Nanobody design against a bacterial flavodoxin-like domain-containing protein

Target sequence: MSNQSIKIIYASTSGNVEVVCDTVAEFLKEKGIESELFRSEQTSIDLIRENSLFLFATSTWENGTLNPFYMKLYKEMNELDLTGKRAGFIGLGDIRYEPVLFCAGLDVLKKRFTEKGGEEIHVNLKLNGDPYEFLDTVVKIWVDNFIKVLNKENDSKK

Starting nanobody sequence: DVQLVESGGGLVHPGGSLRLSCAASGRTSSIYVVGWFRQAPGKDREFVAAIFLLGGATYYADSVQGRFTISRDNDKNSVYLQMNSLKPEDTAVYYCAADEDFSVSILSGFGDYWGRGTQVTVSS

The site comprised a target strand (L125 to N128), a helical surface including F134, V138, I141 and W142, and nearby residues such as I95, P99, F102 and V123. The binder's CDR3 paired with the strand through backbone hydrogen bonds, while CDR2 lay against the helical surface. Numbering is sequential along each chain, not an antibody scheme, and both chains began with an F102. All structures and outcomes here were computed, and none was tested experimentally.

Trial 1. A57→L changed a CDR2 alanine that only grazed target I141. Once it was in the sequence, predicted affinity was higher, and the variant became the running best. The leucine packed against target T137, V138 and I141, probably covering nonpolar surface that alanine was too short to reach.

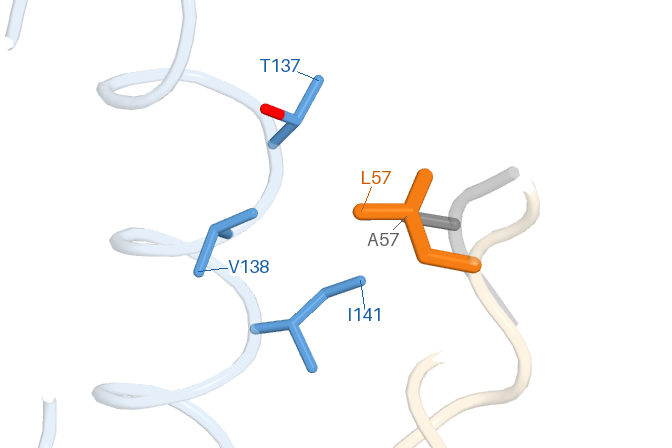
A57→L beside target T137, V138 and I141, with the old side chain gray, the new one orange and target residues blue. Dashes in these pictures mark polar contacts in a single prediction; only those that persist from model to model count as bonds in the text.

Trial 2. E100→M + F102→Q + V104→E altered CDR3. Binder E100 had brushed target V123; binder F102 had packed against target V123, L125, V138, I141 and W142; and binder V104 against target L127, N128, F134 and V138. The variant was predicted to associate far less readily than the running best. No reliable complex emerged. Placing an amide and a charge on hydrophobic surface was a likely cause, though no replacement was isolated.

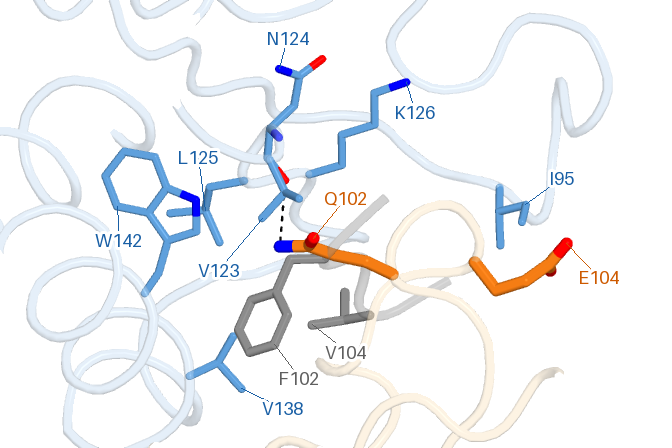
F102→Q + V104→E with target I95, V123 to K126, V138 and W142.

Trial 3. L107→G removed a CDR3 side chain that had rested on target F134. Taken alone, it was expected to bind far less tightly than the running best. The model could not place the binder with confidence. Glycine presumably both gave up the hydrophobic contact and loosened the loop.

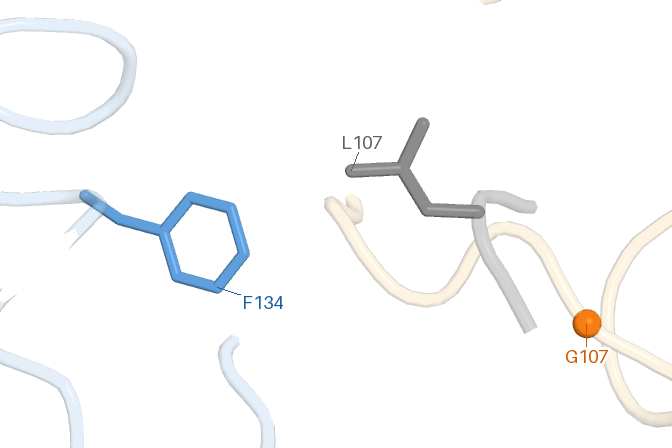
L107→G and target F134, with the variant laid onto the earlier design's pose.

Trial 4. D101→G + L107→V changed the binder's salt-bridge partner for target K126 and its leucine on target F134. Predicted binding stayed about level, and neither replacement was kept. Valine still packed on F134, while glycine only skimmed target V123 and N124. Binder S103 now leaned on K126, and binder S108 hydrogen-bonded to target N128. The salt bridge thus seemed dispensable, perhaps because these contacts compensated.

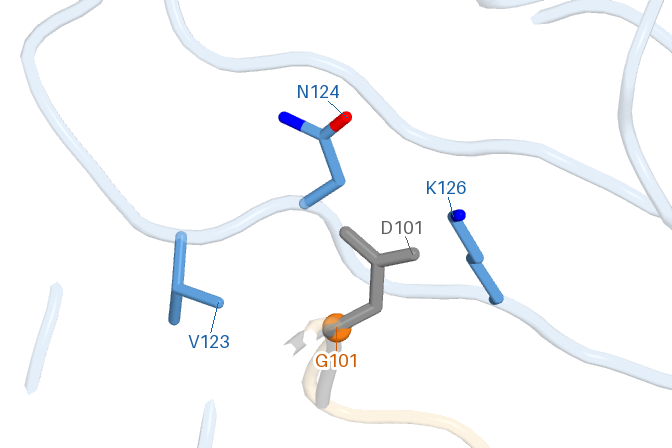
D101→G near target V123, N124 and K126.

Trial 5. Y32→T + F102→G + S105→D replaced a CDR1 tyrosine lying on target V123, the binder's ring between strand and helix, and a serine against target F102. Together they rendered the binder far less sticky in the prediction. No dependable pose remained. Losing both aromatic side chains plausibly stripped away much of the packing, but the aspartate could also have contributed.

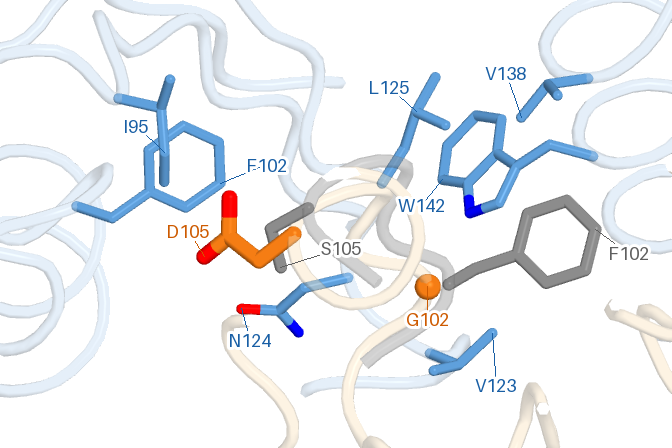
F102→G + S105→D laid onto the earlier design's pose, with target I95, F102, V123 to L125, V138 and W142.

Trial 6. F52→W + E100→I + F110→D changed binder residues that had packed on target V138, grazed target V123, and covered target I95 and P99, respectively. The computed verdict was impairment. Tryptophan and isoleucine kept their predecessors' contacts, but aspartate reached only I95, and binder Y59 moved its hydrogen bond from target T137 to E133. A short acid on a nonpolar patch was the most evident suspect, without being separable from the others.

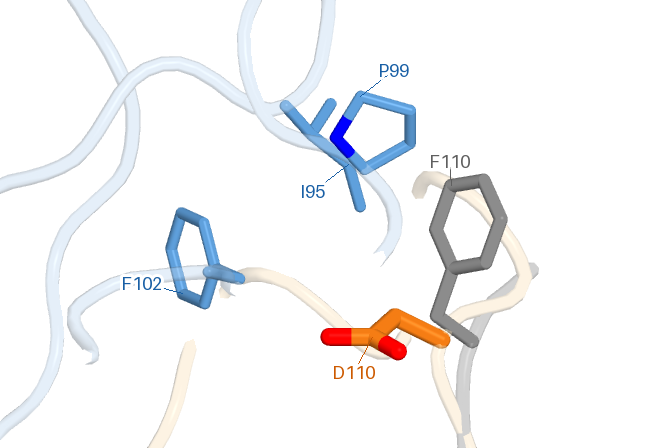
F110→D beside target I95, P99 and F102.

Trial 7. F102→H + S105→M replaced the binder's ring against target V138 and W142 and its serine against target F102. With both in the sequence, predicted affinity was far lower. The binding arrangement became uncertain. Histidine may have been too polar for its surroundings, or methionine too long for the serine's space.

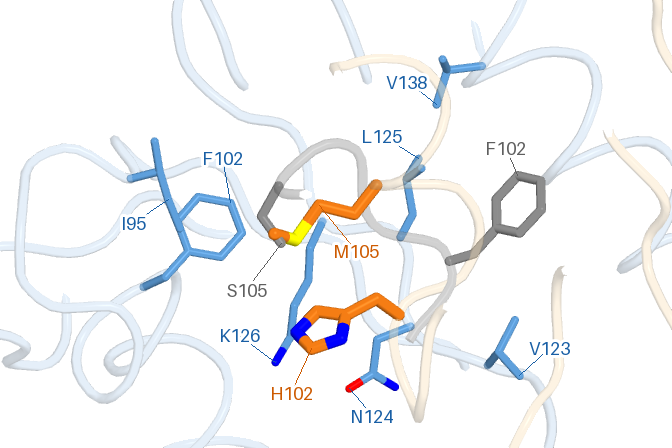
F102→H + S105→M with target I95, F102, V123 to K126 and V138.

Trial 8. V104→T + G111→A changed the binder's valine among target L127, N128, F134 and V138, and a CDR3 glycine with no lasting target contact. The variant was predicted to associate more readily and became the running best. Threonine no longer packed on L127, but kept F134, V138 and the backbone bond to target K126, and hydrogen-bonded to the backbone of N128. Binder S108 also bonded to N128, while the alanine remained out of contact. Threonine probably suited this boundary by adding a hydroxyl to a valine-like shape, although alanine may have helped by steadying the loop.

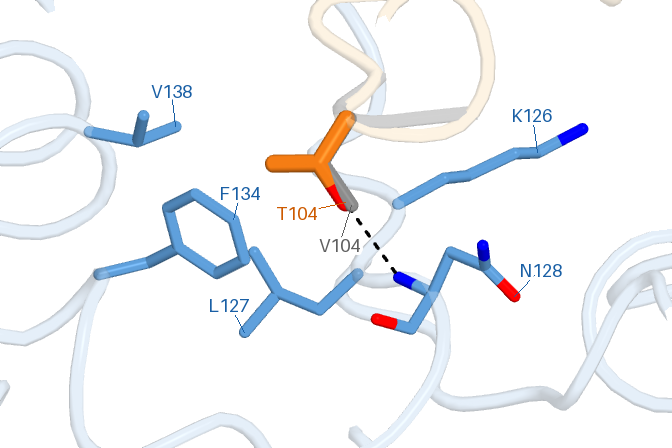
V104→T among target K126, L127, N128, F134 and V138.

Trial 9. F102→Y added a hydroxyl to the binder ring that touched target V123, L125, V138, I141 and W142. Taken alone, it was expected to bind about as tightly as the running best, and it was set aside. Tyrosine lost L125 and I141 but retained the other packing and the backbone bonds to target N124 and K126. Keeping the six-membered ring was apparently enough.

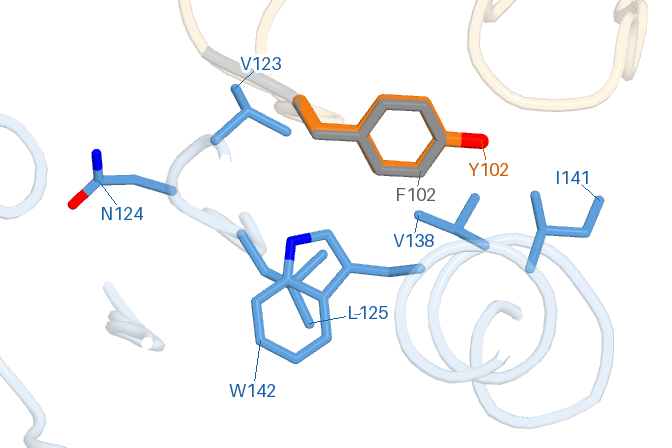
F102→Y with target V123 to L125, V138, I141 and W142.

Trial 10. S108→H enlarged a binder residue that hydrogen-bonded to target N128. Modelled binding stayed essentially put, and the serine was retained. Histidine preserved the bond and packed against target I95 and N128, suggesting that there was room here but little to gain from filling it.

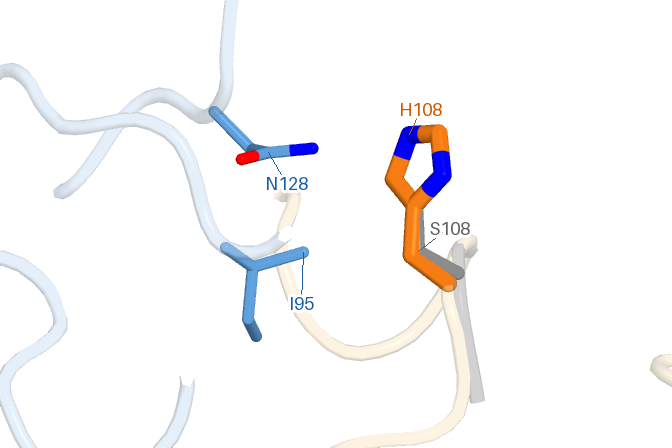
S108→H beside target I95 and N128.

Trial 11. F102→N + S103→Y + S108→M replaced the binder's ring against target V138 and W142, a serine just touching target F102 and K126, and the serine bonded to target N128. These made the binder far less sticky in the model. No convincing pose was found. Asparagine could hardly reproduce the ring's packing, but added bulk at 103 or the lost hydroxyl at 108 may also have mattered.

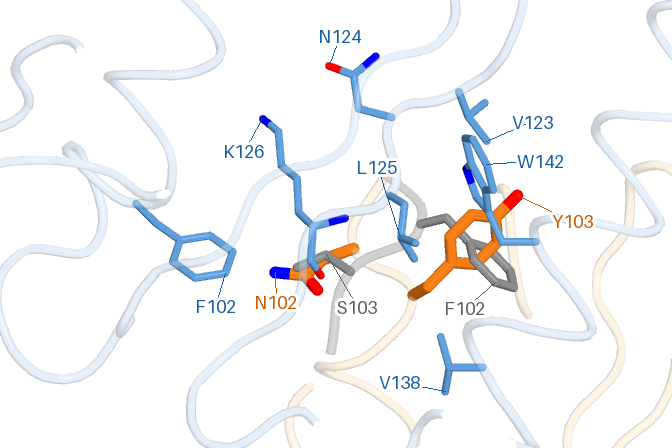
F102→N + S103→Y with target F102, V123 to K126, V138 and W142.

Trial 12. E100→R + F102→Y + S105→A changed the binder's glutamate near target V123, its ring between strand and helix, and its serine against target F102. The predicted verdict was improvement, and all three entered the running best. Arginine still barely reached V123, tyrosine sat as in trial 9, and alanine packed on target F102 and N128. Since tyrosine alone had been neutral, the gain probably involved the others. Alanine may have suited the aromatic neighbor better, or the charge reversal may have acted at a distance.

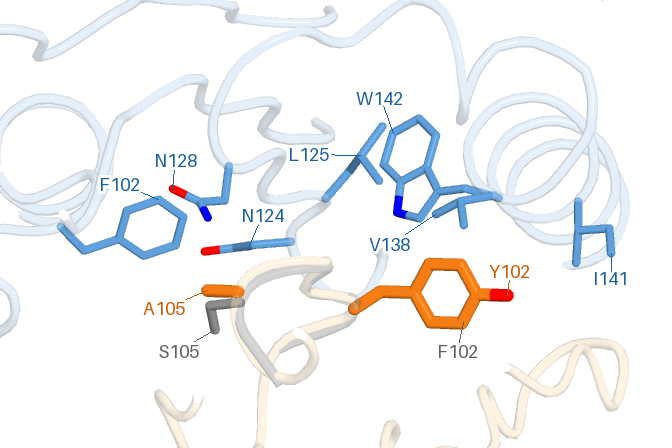
F102→Y + S105→A with target F102, N124, L125, N128, V138, I141 and W142.

Trial 13. F110→Y modified the binder ring then covering target I95, P99 and F102. Predicted affinity was about unchanged, and phenylalanine stayed. Tyrosine kept I95 and P99 but lost target F102, while binder Y59 picked up target V138. Either ring appeared to serve this patch.

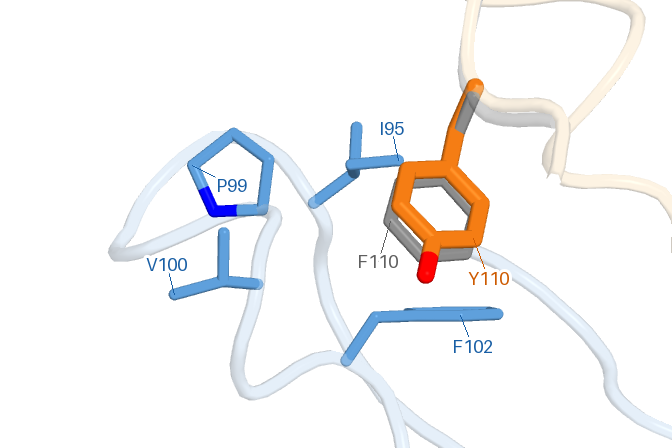
F110→Y beside target I95, P99, V100 and F102.

Trial 14. Y102→R + L107→F + F110→E replaced the binder residues on target V123, V138 and W142, on target F134, and on target I95, P99 and F102, respectively. The variant was computed to associate far less readily. It adopted a different pose: arginine kept only V123 and the backbone bond to target N124, phenylalanine lay on V138, and glutamate touched only I95. Charges in place of both rings probably disfavored the original arrangement, though the larger residue at 107 could have shared the blame.

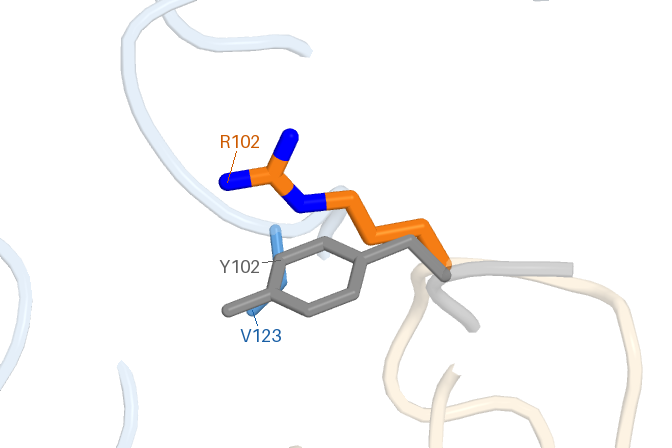
Y102→R near target V123, with the old binder laid onto the new pose.

Trial 15. G55→R put a long side chain on a CDR2 glycine that had skimmed target I141. On its own, it was expected to bind less tightly than the running best. Arginine packed on target I141 and D144 and formed a salt bridge with D144, but also approached target K148. Repulsion from that lysine, or the loss of glycine's backbone freedom, may have outweighed the new attraction.

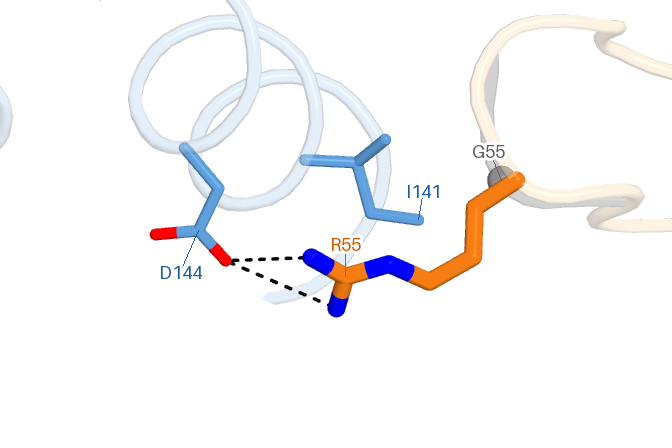
G55→R beside target I141 and D144.

Trial 16. F52→P + S103→P + A105→P changed binder residues that had packed on target V138, grazed target F102 and K126, and packed on target F102 and N128, respectively. Predicted binding went down sharply. The model settled on no trustworthy complex. Proline restricts the backbone and lacks an amide hydrogen, so it may have distorted CDR2, the strand-pairing stretch of CDR3, or both.

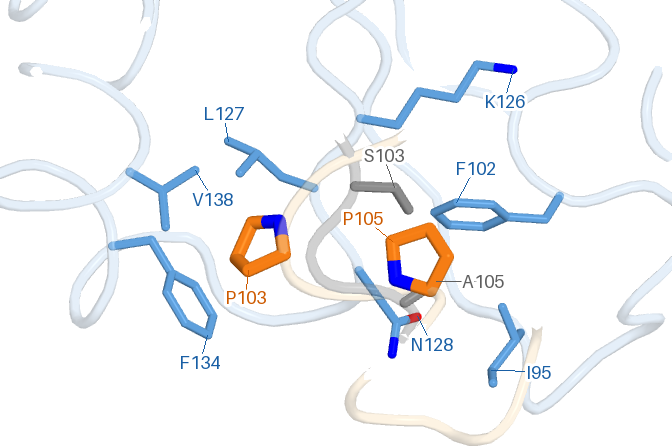
A105→P + S103→P laid onto the earlier design's pose, with target I95, F102, K126 to N128, F134 and V138.

Trial 17. F52→N + T104→R replaced the binder's CDR2 ring on target V138 and its threonine between target N128, F134 and V138. The pair left the binder far less sticky by prediction. Its placement was again unreliable. Arginine was probably too long and too charged for the threonine's niche, and asparagine offered V138 little nonpolar surface, but their effects could not be separated.

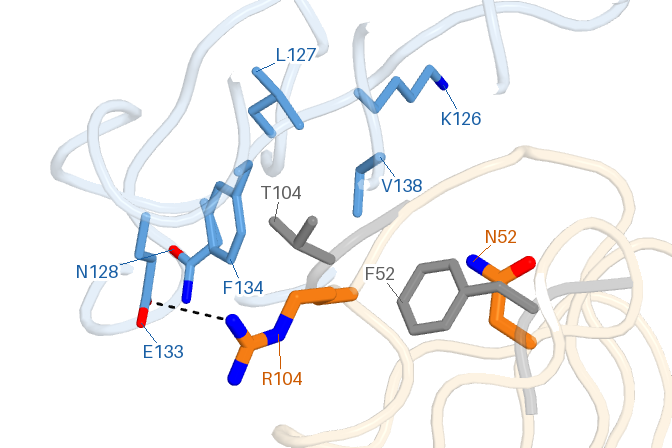
T104→R + F52→N with target K126 to N128, E133, F134 and V138.

Trial 18. S103→R lengthened a binder residue that only lightly touched target F102 and K126. The computed verdict was severe impairment. Arginine packed on both residues, so the contacts alone did not explain the loss. Crowding, or a positive charge near K126, was a possible cause.

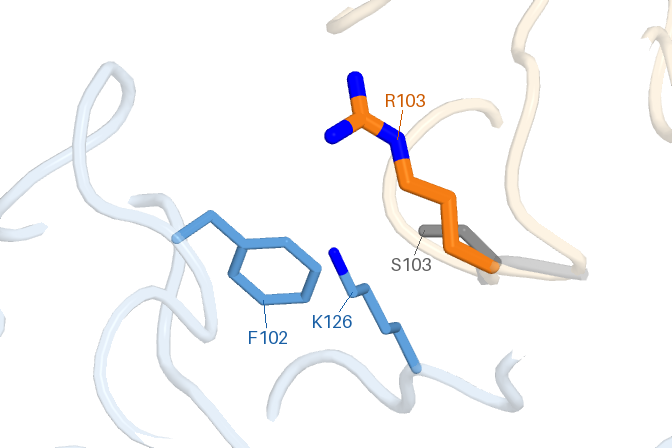
S103→R beside target F102 and K126.

The overall best was the design from trial 12, carrying A57→L + E100→R + F102→Y + V104→T + S105→A + G111→A. It was predicted to bind far better than the start, with a confidently modelled interface.

Final nanobody sequence: DVQLVESGGGLVHPGGSLRLSCAASGRTSSIYVVGWFRQAPGKDREFVAAIFLLGGLTYYADSVQGRFTISRDNDKNSVYLQMNSLKPEDTAVYYCAADRDYSTAILSGFADYWGRGTQVTVSS

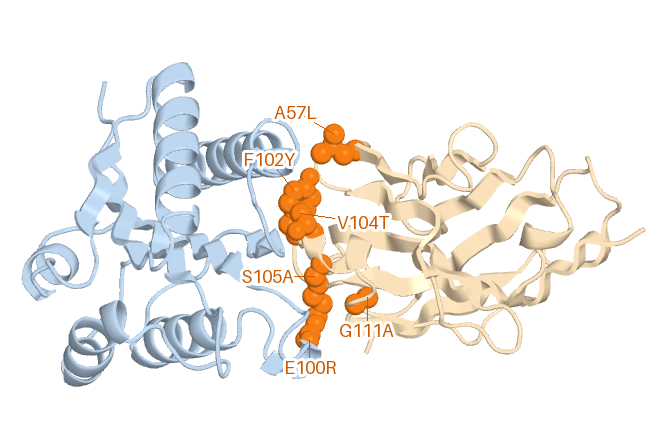
The whole final complex, with the target pale blue, the binder pale orange and side chains that differ from the start as orange spheres.

The predictions favored a CDR3 whose backbone, at binder 102 and 104, paired with target N124 and K126, surrounded by hydrophobic packing. Binder 102 suited phenylalanine or tyrosine against target V123, V138 and W142; every other residue tried there fared far worse, though always alongside other replacements. Binder 104 suited a compact branched residue, with threonine able to bond to target N128. Binder 107 called for leucine or valine on target F134, and 110 for an aromatic ring over target I95 and P99. Small residues were favored at binder 103 and 105, whereas 108 accepted serine or histidine and the salt bridge from 101 appeared optional. In CDR2, the predictions favored leucine at 57 against target T137, V138 and I141, with F52 and Y59 retained beside it.

They disfavored glycine at binder 107 and arginine at 55 or 103, each tested alone. On the weaker evidence of combined replacements, they also disfavored charges at binder 102, 104 and 110, and prolines in the contacting loops.